The target is the bacterial UPF0234 protein HED60_12130, or possibly one domain of it: MPSFDIVSKIEPHELENALNNTRKAIMQRYDFRGSPVEITHDAKANTLSITAADKMKSEAVKEILQQQAVKRGLDLKVLKFDEAEPAAGTAYRRTVHIQQGIPQDVAKNIVKQIKESKIKVQASIQGEEVRVNGKKIDDLQSVIQMLKADDKIGVPLQFVNMKS

The starting design is a 64-residue minibinder: GPPDEPPSEAELQEFYEFALEQGASPAKARAMAEYQREAWEEFGPNARVSDRFFFDAYKDDFPQ

Predicted structure:
Amino acid sequence: MPSFDIVSKIEPHELENALNNTRKAIMQRYDFRGSPVEITHDAKANTLSITAADKMKSEAVKEILQQQAVKRGLDLKVLKFDEAEPAAGTAYRRTVHIQQGIPQDVAKNIVKQIKESKIKVQASIQGEEVRVNGKKIDDLQSVIQMLKADDKIGVPLQFVNMKS
Amino acid sequence: GPPDEPPSEAELQEFYEFALEQGASPAKARAMAEYQREAWEEFGPNARVSDRFFFDAYKDDFPQ
């Protein structure tokens, strides 16, 4: 039976490359002269911690990270930046939440959108993914196009494992 | 602020030992430590960052 999976995956090496390129860019910028920066990645928590010398530099690091993430093909929707908060001395710390997988509420909304479309397919939530089955490949393609056109979903989607 | 001087031999040795603790080979750790002088010549005080920051920035540019 024809099927495909809806996923929201971040390639770990692309994220790491974006972080390392951000560190290099900071080292190369004259306006960071004398401004210590730390960027740490907690892979278990799916967070980044950014510490910068002041609030202005904290915003600059955010902008640089966004630029480097885009260069690596990451969708900025996967990076949820908290407000920078005061830390030791004049430093500012910012937590960045990395969205990996489809959140439960987003997955339920995707399934609801598919049901309301009346397209002849079945959708089921499978952990952090959504599986879509149907008799006709054209119906599967219609679901894909509908979801691509929906700018309210809030996470990037990839459509993978298309089976005939 | 970060020193407006090149890294000292003691600071390069400290980085070398840090890199070994992170799993770098002696050759990689040495090459990265020596690159800190070149980075200072190129970027000045901006290159005077923590050992962790430097290691993470350049670990993939040097072979194991």

The site combines a helical face of the target, including Arg23, Lys24 and Met27, with the following loop and the strand beginning at Glu38. The binder meets it mainly with its third helix and the preceding loop. All structures and binding changes described here are computed, and none is an experimental observation. Mutations always refer to the binder.

The first trial, p.Pro45Asp + p.Tyr58Glu, replaces a proline resting on target Arg33 and a tyrosine covering target Lys24 and Met27. The pair comes out behind in the prediction, and the starting design is kept. The variant has no reliable placement, but glutamate would plausibly cover methionine less well than an aromatic ring does.

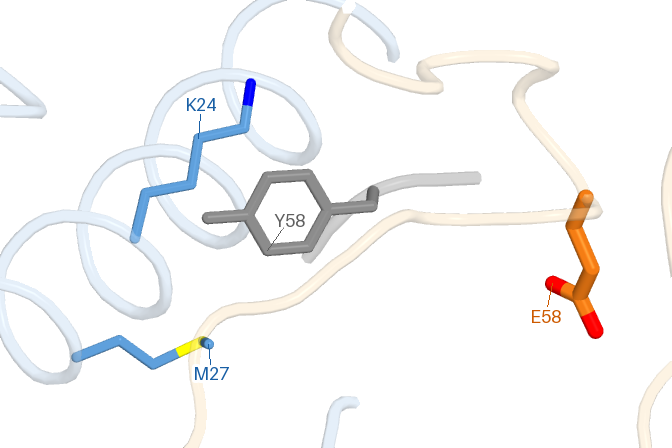
p.Tyr58Glu overlaid on the earlier pose, with the old side chain gray, the new one orange, and target Lys24 and Met27 blue. Dashes in these pictures mark polar contacts in a single prediction; the text follows the consensus of the predictions, so the two can differ.

In p.Gln36Arg + p.Arg48Met + p.Asp56Glu, only Asp56 starts with steady contacts, forming a salt bridge with target Arg23 and a backbone hydrogen bond to target Asn20. The combination is predicted to be very helpful and becomes the best design so far. Met48 lies against target Gly34, Ser35 and Pro36, pairing its backbone with those of Ser35 and Val37. Binder Asn46 trades backbone partners, from target Met27 and Arg29 to Gly34. Glu56 keeps only its packing against target Arg23, and Arg36 stays unengaged. The newly anchored loop probably explains the gain, although no mutation is isolated.

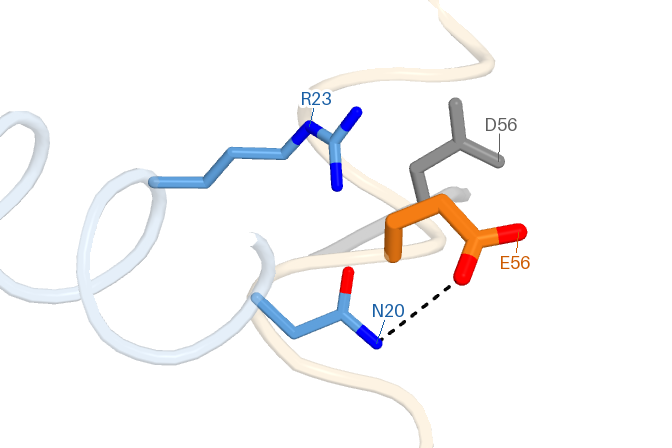
p.Asp56Glu beside target Asn20 and Arg23.

Next, p.Ser8Thr + p.Ala19Leu + p.Asn46Ser alters two residues without steady contacts and the asparagine that meets target Met27 and Gly34. This trial comes out far behind in the prediction. Ser46 bonds to the backbones of target Met27 and Arg29, while binder Met48 loses its hold on target Gly34 and Ser35. The loop seems to loosen, but any of the mutations could be responsible.

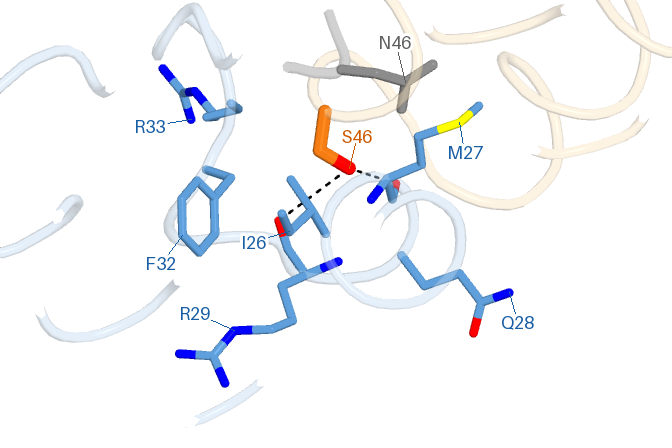
p.Asn46Ser with the target stretch from Ile26 to Arg33.

The trial p.Pro45Lys + p.Ala57Asp changes the proline on target Arg33 and an alanine tucked against target Arg23 and Lys24. It is predicted to be very harmful, leaving the binder's position uncertain. Aspartate might seem to suit these basic neighbors, but the space may be too tight, and Lys45 could repel the arginine.

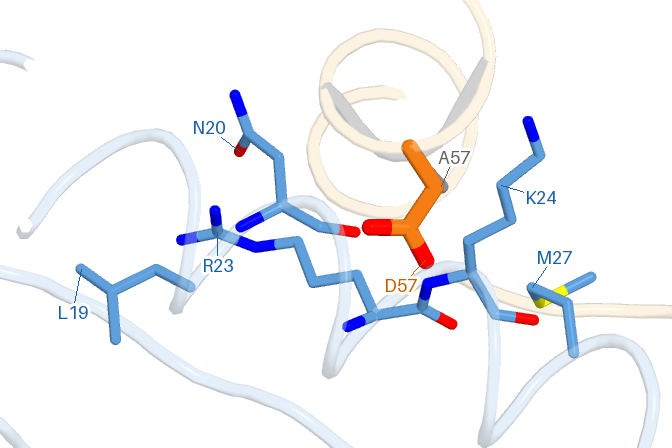
p.Ala57Asp overlaid on the earlier pose, near target Arg23, Lys24 and Met27.

The same contacts are tested with uncharged residues in p.Pro45Gln + p.Ala57Val. The prediction puts this variant far behind, again without a dependable complex. Charge is therefore unlikely to be the whole problem: valine may crowd the helices, or the loop may need proline's rigidity.

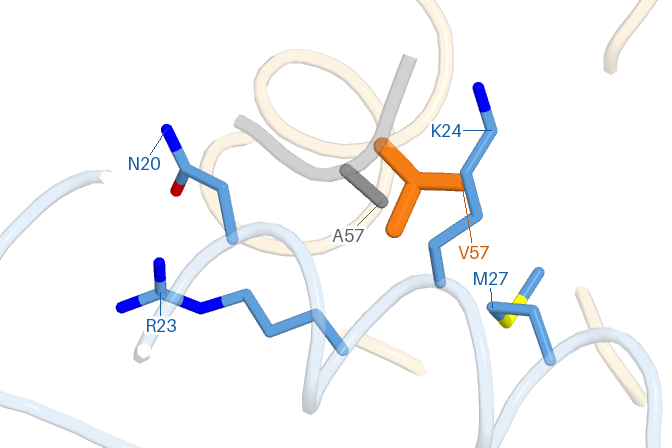
p.Ala57Val near target Arg23, Lys24 and Met27.

With p.Phe53Ile + p.Tyr58Phe + p.Asp61Ser, attention moves along the third helix. Phe53 sits among target Arg23, Ile26, Met27 and Val37 to Ile39, Tyr58 covers target Lys24 and Met27, and Asp61 pairs with that lysine. The predicted harm is large. The binder docks differently, with Ile53 on target Asn20, Phe58 on target Met27 and Ser61 free. Losing both the central ring and a salt bridge probably removes what held it in register.

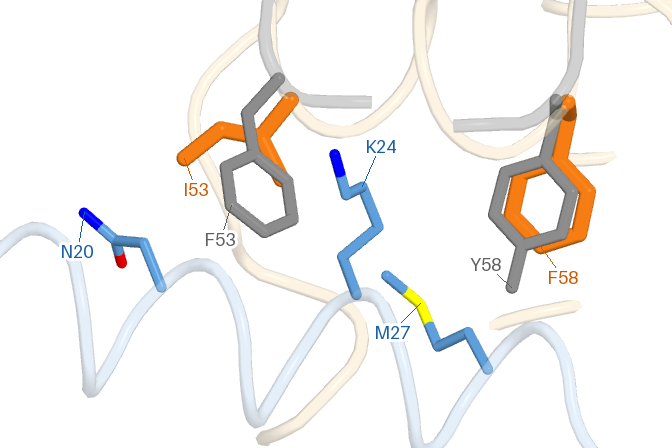
p.Phe53Ile and p.Tyr58Phe with target Asn20, Lys24 and Met27, the old binder overlaid on the new pose.

In p.Asn46Trp + p.Asp61Tyr, aromatic residues replace the asparagine at target Met27 and Gly34 and the aspartate at target Lys24. The result falls far behind in the prediction, and no convincing arrangement emerges. Tryptophan may overfill the space between the loops, while tyrosine cannot form a salt bridge.

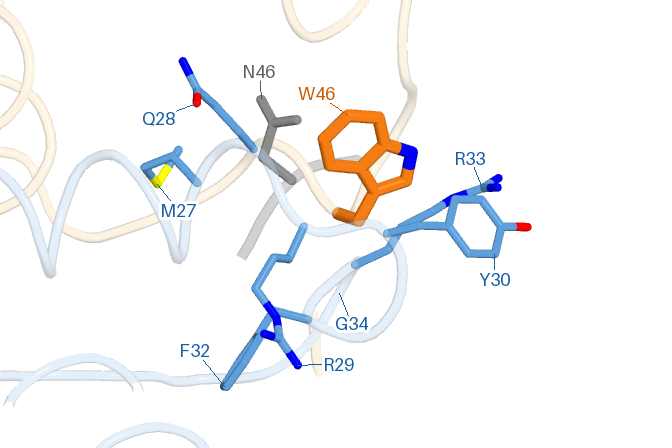
p.Asn46Trp overlaid on the earlier pose, near target Met27, Arg33 and Gly34.

The trial p.Ala47Ile + p.Phe53Met + p.Lys59Ser changes the central phenylalanine, an alanine grazing the target loop, and a lysine that now only brushes target Asn20. Together they are predicted to be very harmful, and the docking is unresolved. Flexible methionine may substitute poorly for a flat ring, and isoleucine may lack room.

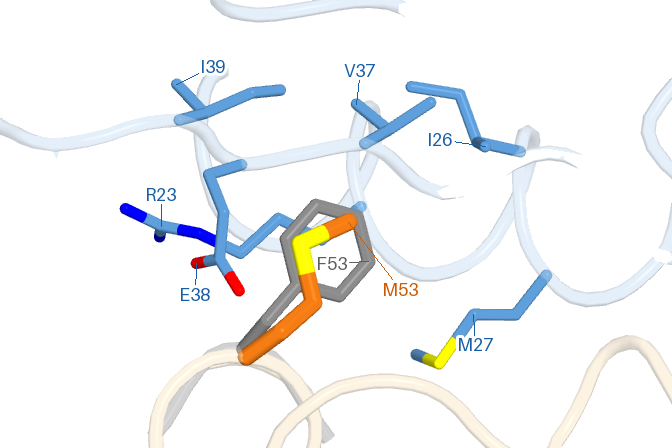
p.Phe53Met among target Arg23, Ile26, Met27, Val37, Glu38 and Ile39.

Then p.Pro45Asp + p.Asp61Trp alters the contacts with target Arg33 and Lys24, at opposite ends of the interface. It comes out far behind in the prediction. The binder shifts, neither new residue finds a steady partner, and backbone bonds to target Gly34 and Ser35 disappear. Asp45 forms no salt bridge with the arginine, suggesting that complementary charge alone is insufficient.

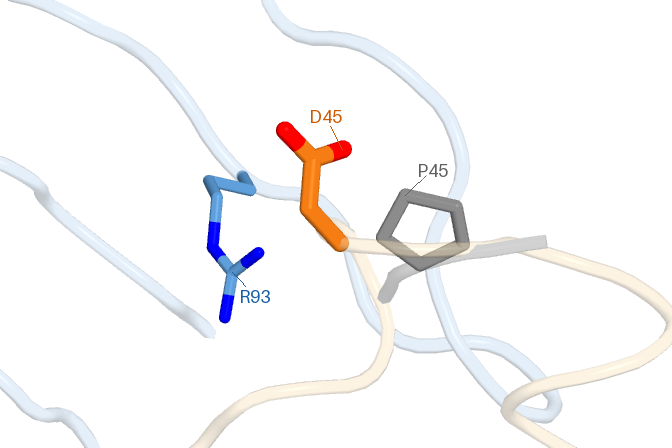
p.Pro45Asp with target Arg93, the old binder overlaid on the new pose.

In p.Pro45Tyr + p.Phe53Glu + p.Lys59Tyr, the old residues respectively touch target Arg33, fill the space between the target's helix and strand, and skim target Asn20. Substantial harm is predicted, with no trustworthy binding mode. Glu53 is a likely contributor, since it would put a charge among hydrophobic residues and near target Glu38.

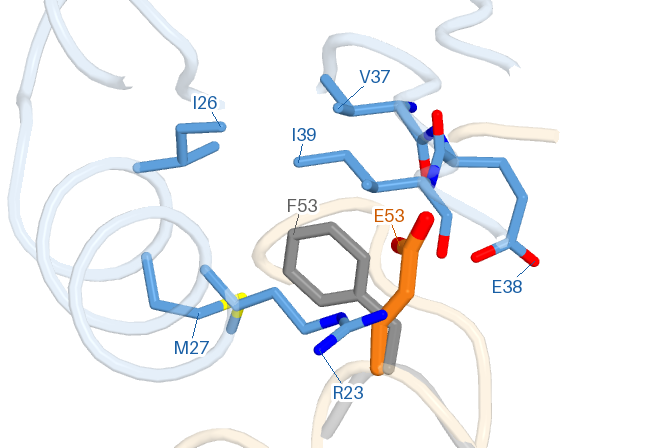
p.Phe53Glu overlaid on the earlier pose, near target Ile26, Met27, Val37 and Glu38.

The trial p.Ala47Arg + p.Phe53Leu + p.Asp61Glu replaces the alanine beside the target loop, the central ring and the partner of target Lys24. This set lands far behind in the prediction and cannot be placed reliably. Leucine and glutamate preserve the general chemistry, so shape may matter, or arginine alone may disrupt the closely fitted loop.

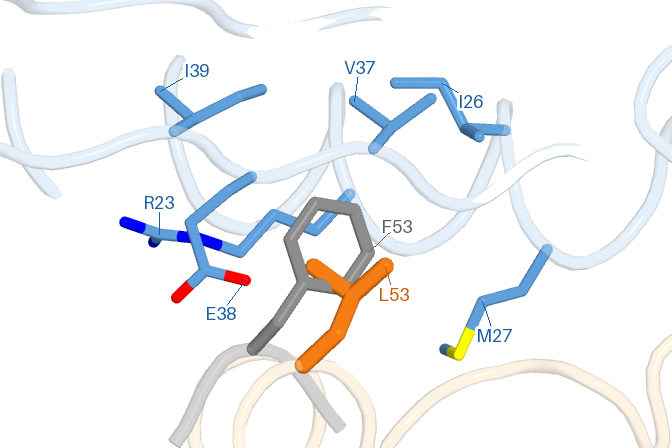
p.Phe53Leu near target Arg23, Ile26, Met27 and Val37.

In p.Asn46Ser + p.Met48Leu, both old residues bond to the backbone of the target loop, with Asn46 also touching target Met27 and Met48 covering target Gly34 to Pro36. The pair comes out ahead in the prediction and becomes the best design so far. Ser46 keeps the bond to target Gly34 but leaves Met27, while Leu48 retains methionine's contacts. The contacts do not explain the gain, though leucine may supply similar packing with less flexibility. Serine's earlier setback thus appears to depend on the residues accompanying it.

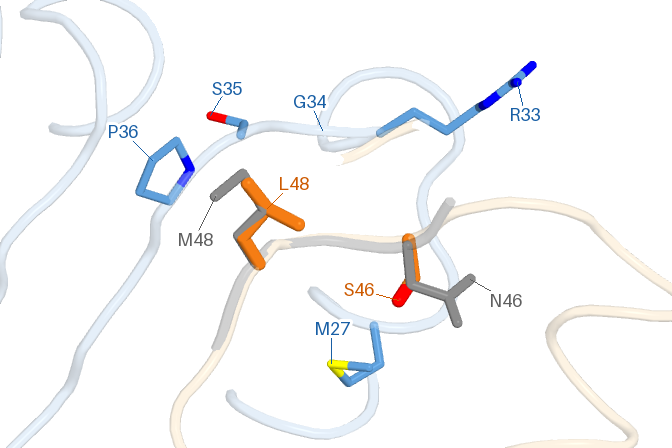
p.Met48Leu and p.Asn46Ser with target Met27 and Arg33 to Pro36.

From this design, p.Phe54Tyr + p.Ala57Ile changes a ring on target Met27 and the alanine against target Arg23 and Lys24. The mutations are predicted to be very harmful. Ile57 additionally reaches target Met27, but Tyr54 hardly meets it, and binder Phe53 and Tyr58 lose target Ile26 and Lys24 respectively. The added bulk seems to displace useful neighbors.

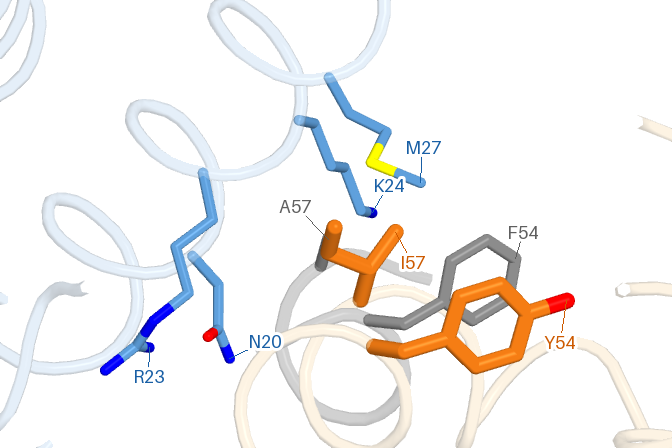
p.Ala57Ile and p.Phe54Tyr near target Arg23, Lys24 and Met27.

The trial p.Val49Ala + p.Lys59Arg alters a valine on target Met27 and a lysine that, in this design, pairs with target Glu16. The prediction leaves it far behind. Ala49 still touches the methionine, but Arg59 forms no salt bridge, and backbone bonds to target Phe32 and Gly34 are lost. Valine may brace the binder loop.

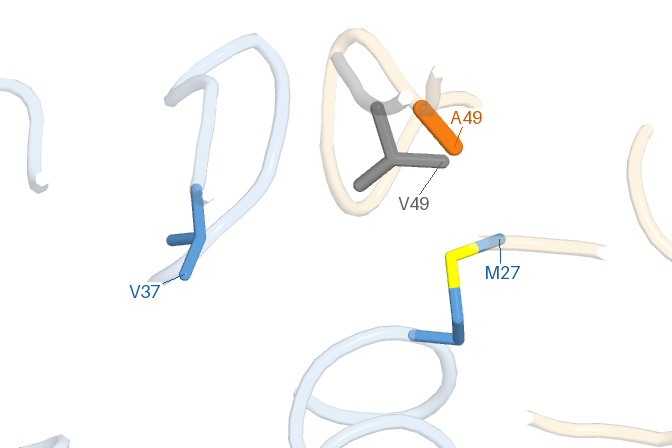
p.Val49Ala beside target Met27 and Val37.

In p.Leu48Ile + p.Ala57Pro + p.Tyr58Phe, the leucine on the target loop changes along with two helical residues touching target Lys24. The effect is predicted to be severely harmful, and no credible complex results. Proline probably distorts the helix, obscuring the effects of the more conservative mutations.

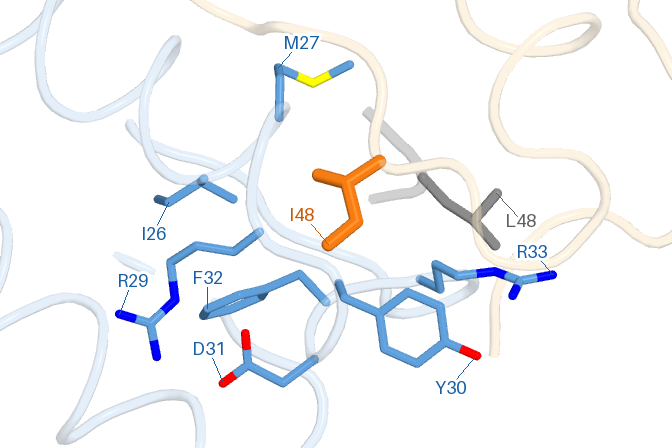
p.Leu48Ile overlaid on the earlier pose, near target Met27, Phe32 and Arg33.

Next, p.Leu48Phe + p.Phe53Asn + p.Lys59Phe replaces the residues holding the target loop, the hydrophobic patch around target Ile26, and target Glu16. It trails far behind in the prediction, with its orientation undetermined. Asparagine would probably leave the patch poorly covered, and Phe59 cannot pair charges with glutamate.

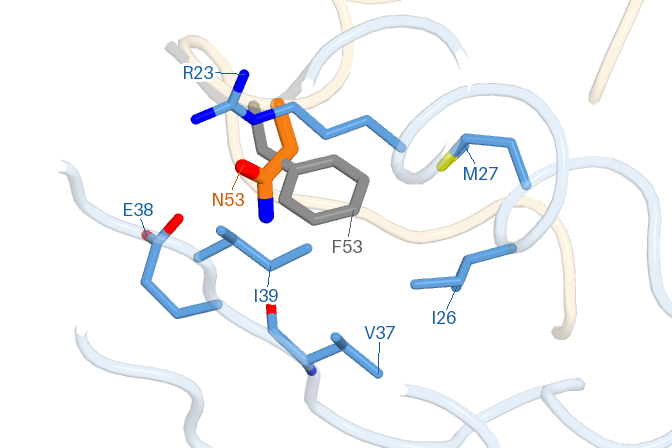
p.Phe53Asn overlaid on the earlier pose, near target Ile26, Met27, Val37 and Ile39.

In p.Arg30Lys + p.Glu56Asp + p.Asp61Ile, Arg30 has no steady contact and Asp61 pairs with target Lys24. Glu56 now hydrogen-bonds to target Asn20 and rests on Arg23, close to the like charge of Glu16. The trio is predicted to be very harmful, and its placement is unreliable. The starting design accommodated Asp56, so the lost salt bridge at position 61 is a plausible cause.

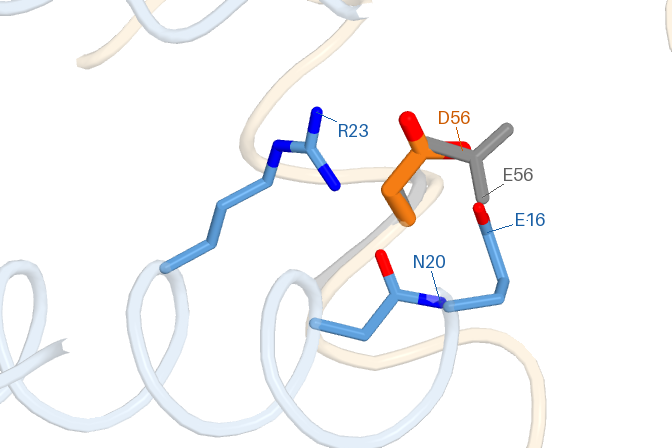
p.Glu56Asp overlaid on the earlier pose, with target Glu16, Asn20 and Arg23.

The trial p.Pro3Asp + p.Leu48Ala + p.Ala57Lys changes a proline grazing target Gly34, the leucine on that same loop, and the alanine at target Arg23 and Lys24. It comes out far behind in the prediction, without a settled binding mode. Alanine would offer less packing, while lysine would bring bulk and positive charge to a basic surface.

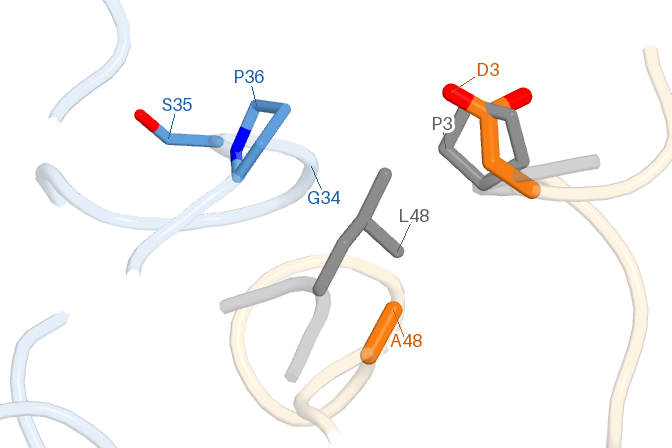
p.Leu48Ala and p.Pro3Asp overlaid on the earlier pose, with target Gly34, Ser35 and Pro36.

In p.Leu48Asn + p.Asp61Ser, polar, uncharged residues replace the leucine over target Gly34 to Pro36 and the aspartate paired with target Lys24. Large harm is predicted, and the complex remains ill defined. Asparagine resembles leucine in shape, suggesting that hydrophobicity matters, although the missing salt bridge could also account for the result.

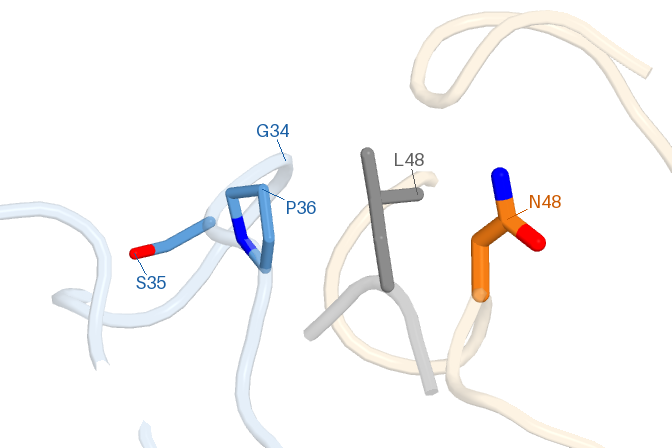
p.Leu48Asn overlaid on the earlier pose, with target Gly34, Ser35 and Pro36.

The best design overall carries p.Gln36Arg + p.Asn46Ser + p.Arg48Leu + p.Asp56Glu. It comes out far ahead of the start in the prediction, with a confidently modelled interface.

Its sequence is: GPPDEPPSEAELQEFYEFALEQGASPAKARAMAEYRREAWEEFGPSALVSDRFFFEAYKDDFPQ

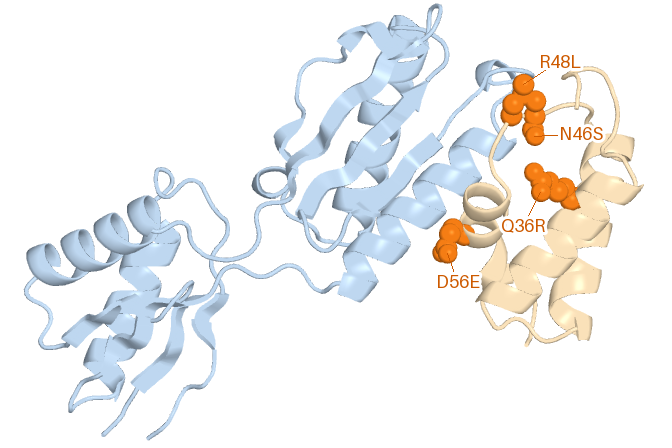
The final complex, with the target pale blue, the binder pale orange, and side chains that differ from the start as orange spheres.

Because every trial combines mutations, individual preferences remain inferences. The predictions favor a binder loop that pairs backbones with target Phe32, Gly34, Ser35 and Val37, using serine or asparagine at 46, alanine at 47, and leucine or methionine at 48. They also favor binder Phe53 between the target's helix and strand, with Val49, Phe54 and Tyr58 around target Met27 and a small alanine at 57. Polar contacts border this core: binder Ser50, Glu56, Lys59 and Asp61 meet target Glu38, Asn20, Glu16 and Lys24 respectively. Every variant that replaces binder Pro45, Phe53 or Asp61, or enlarges Ala47 or Ala57, comes out behind, so these are the changes the predictions most consistently advise against.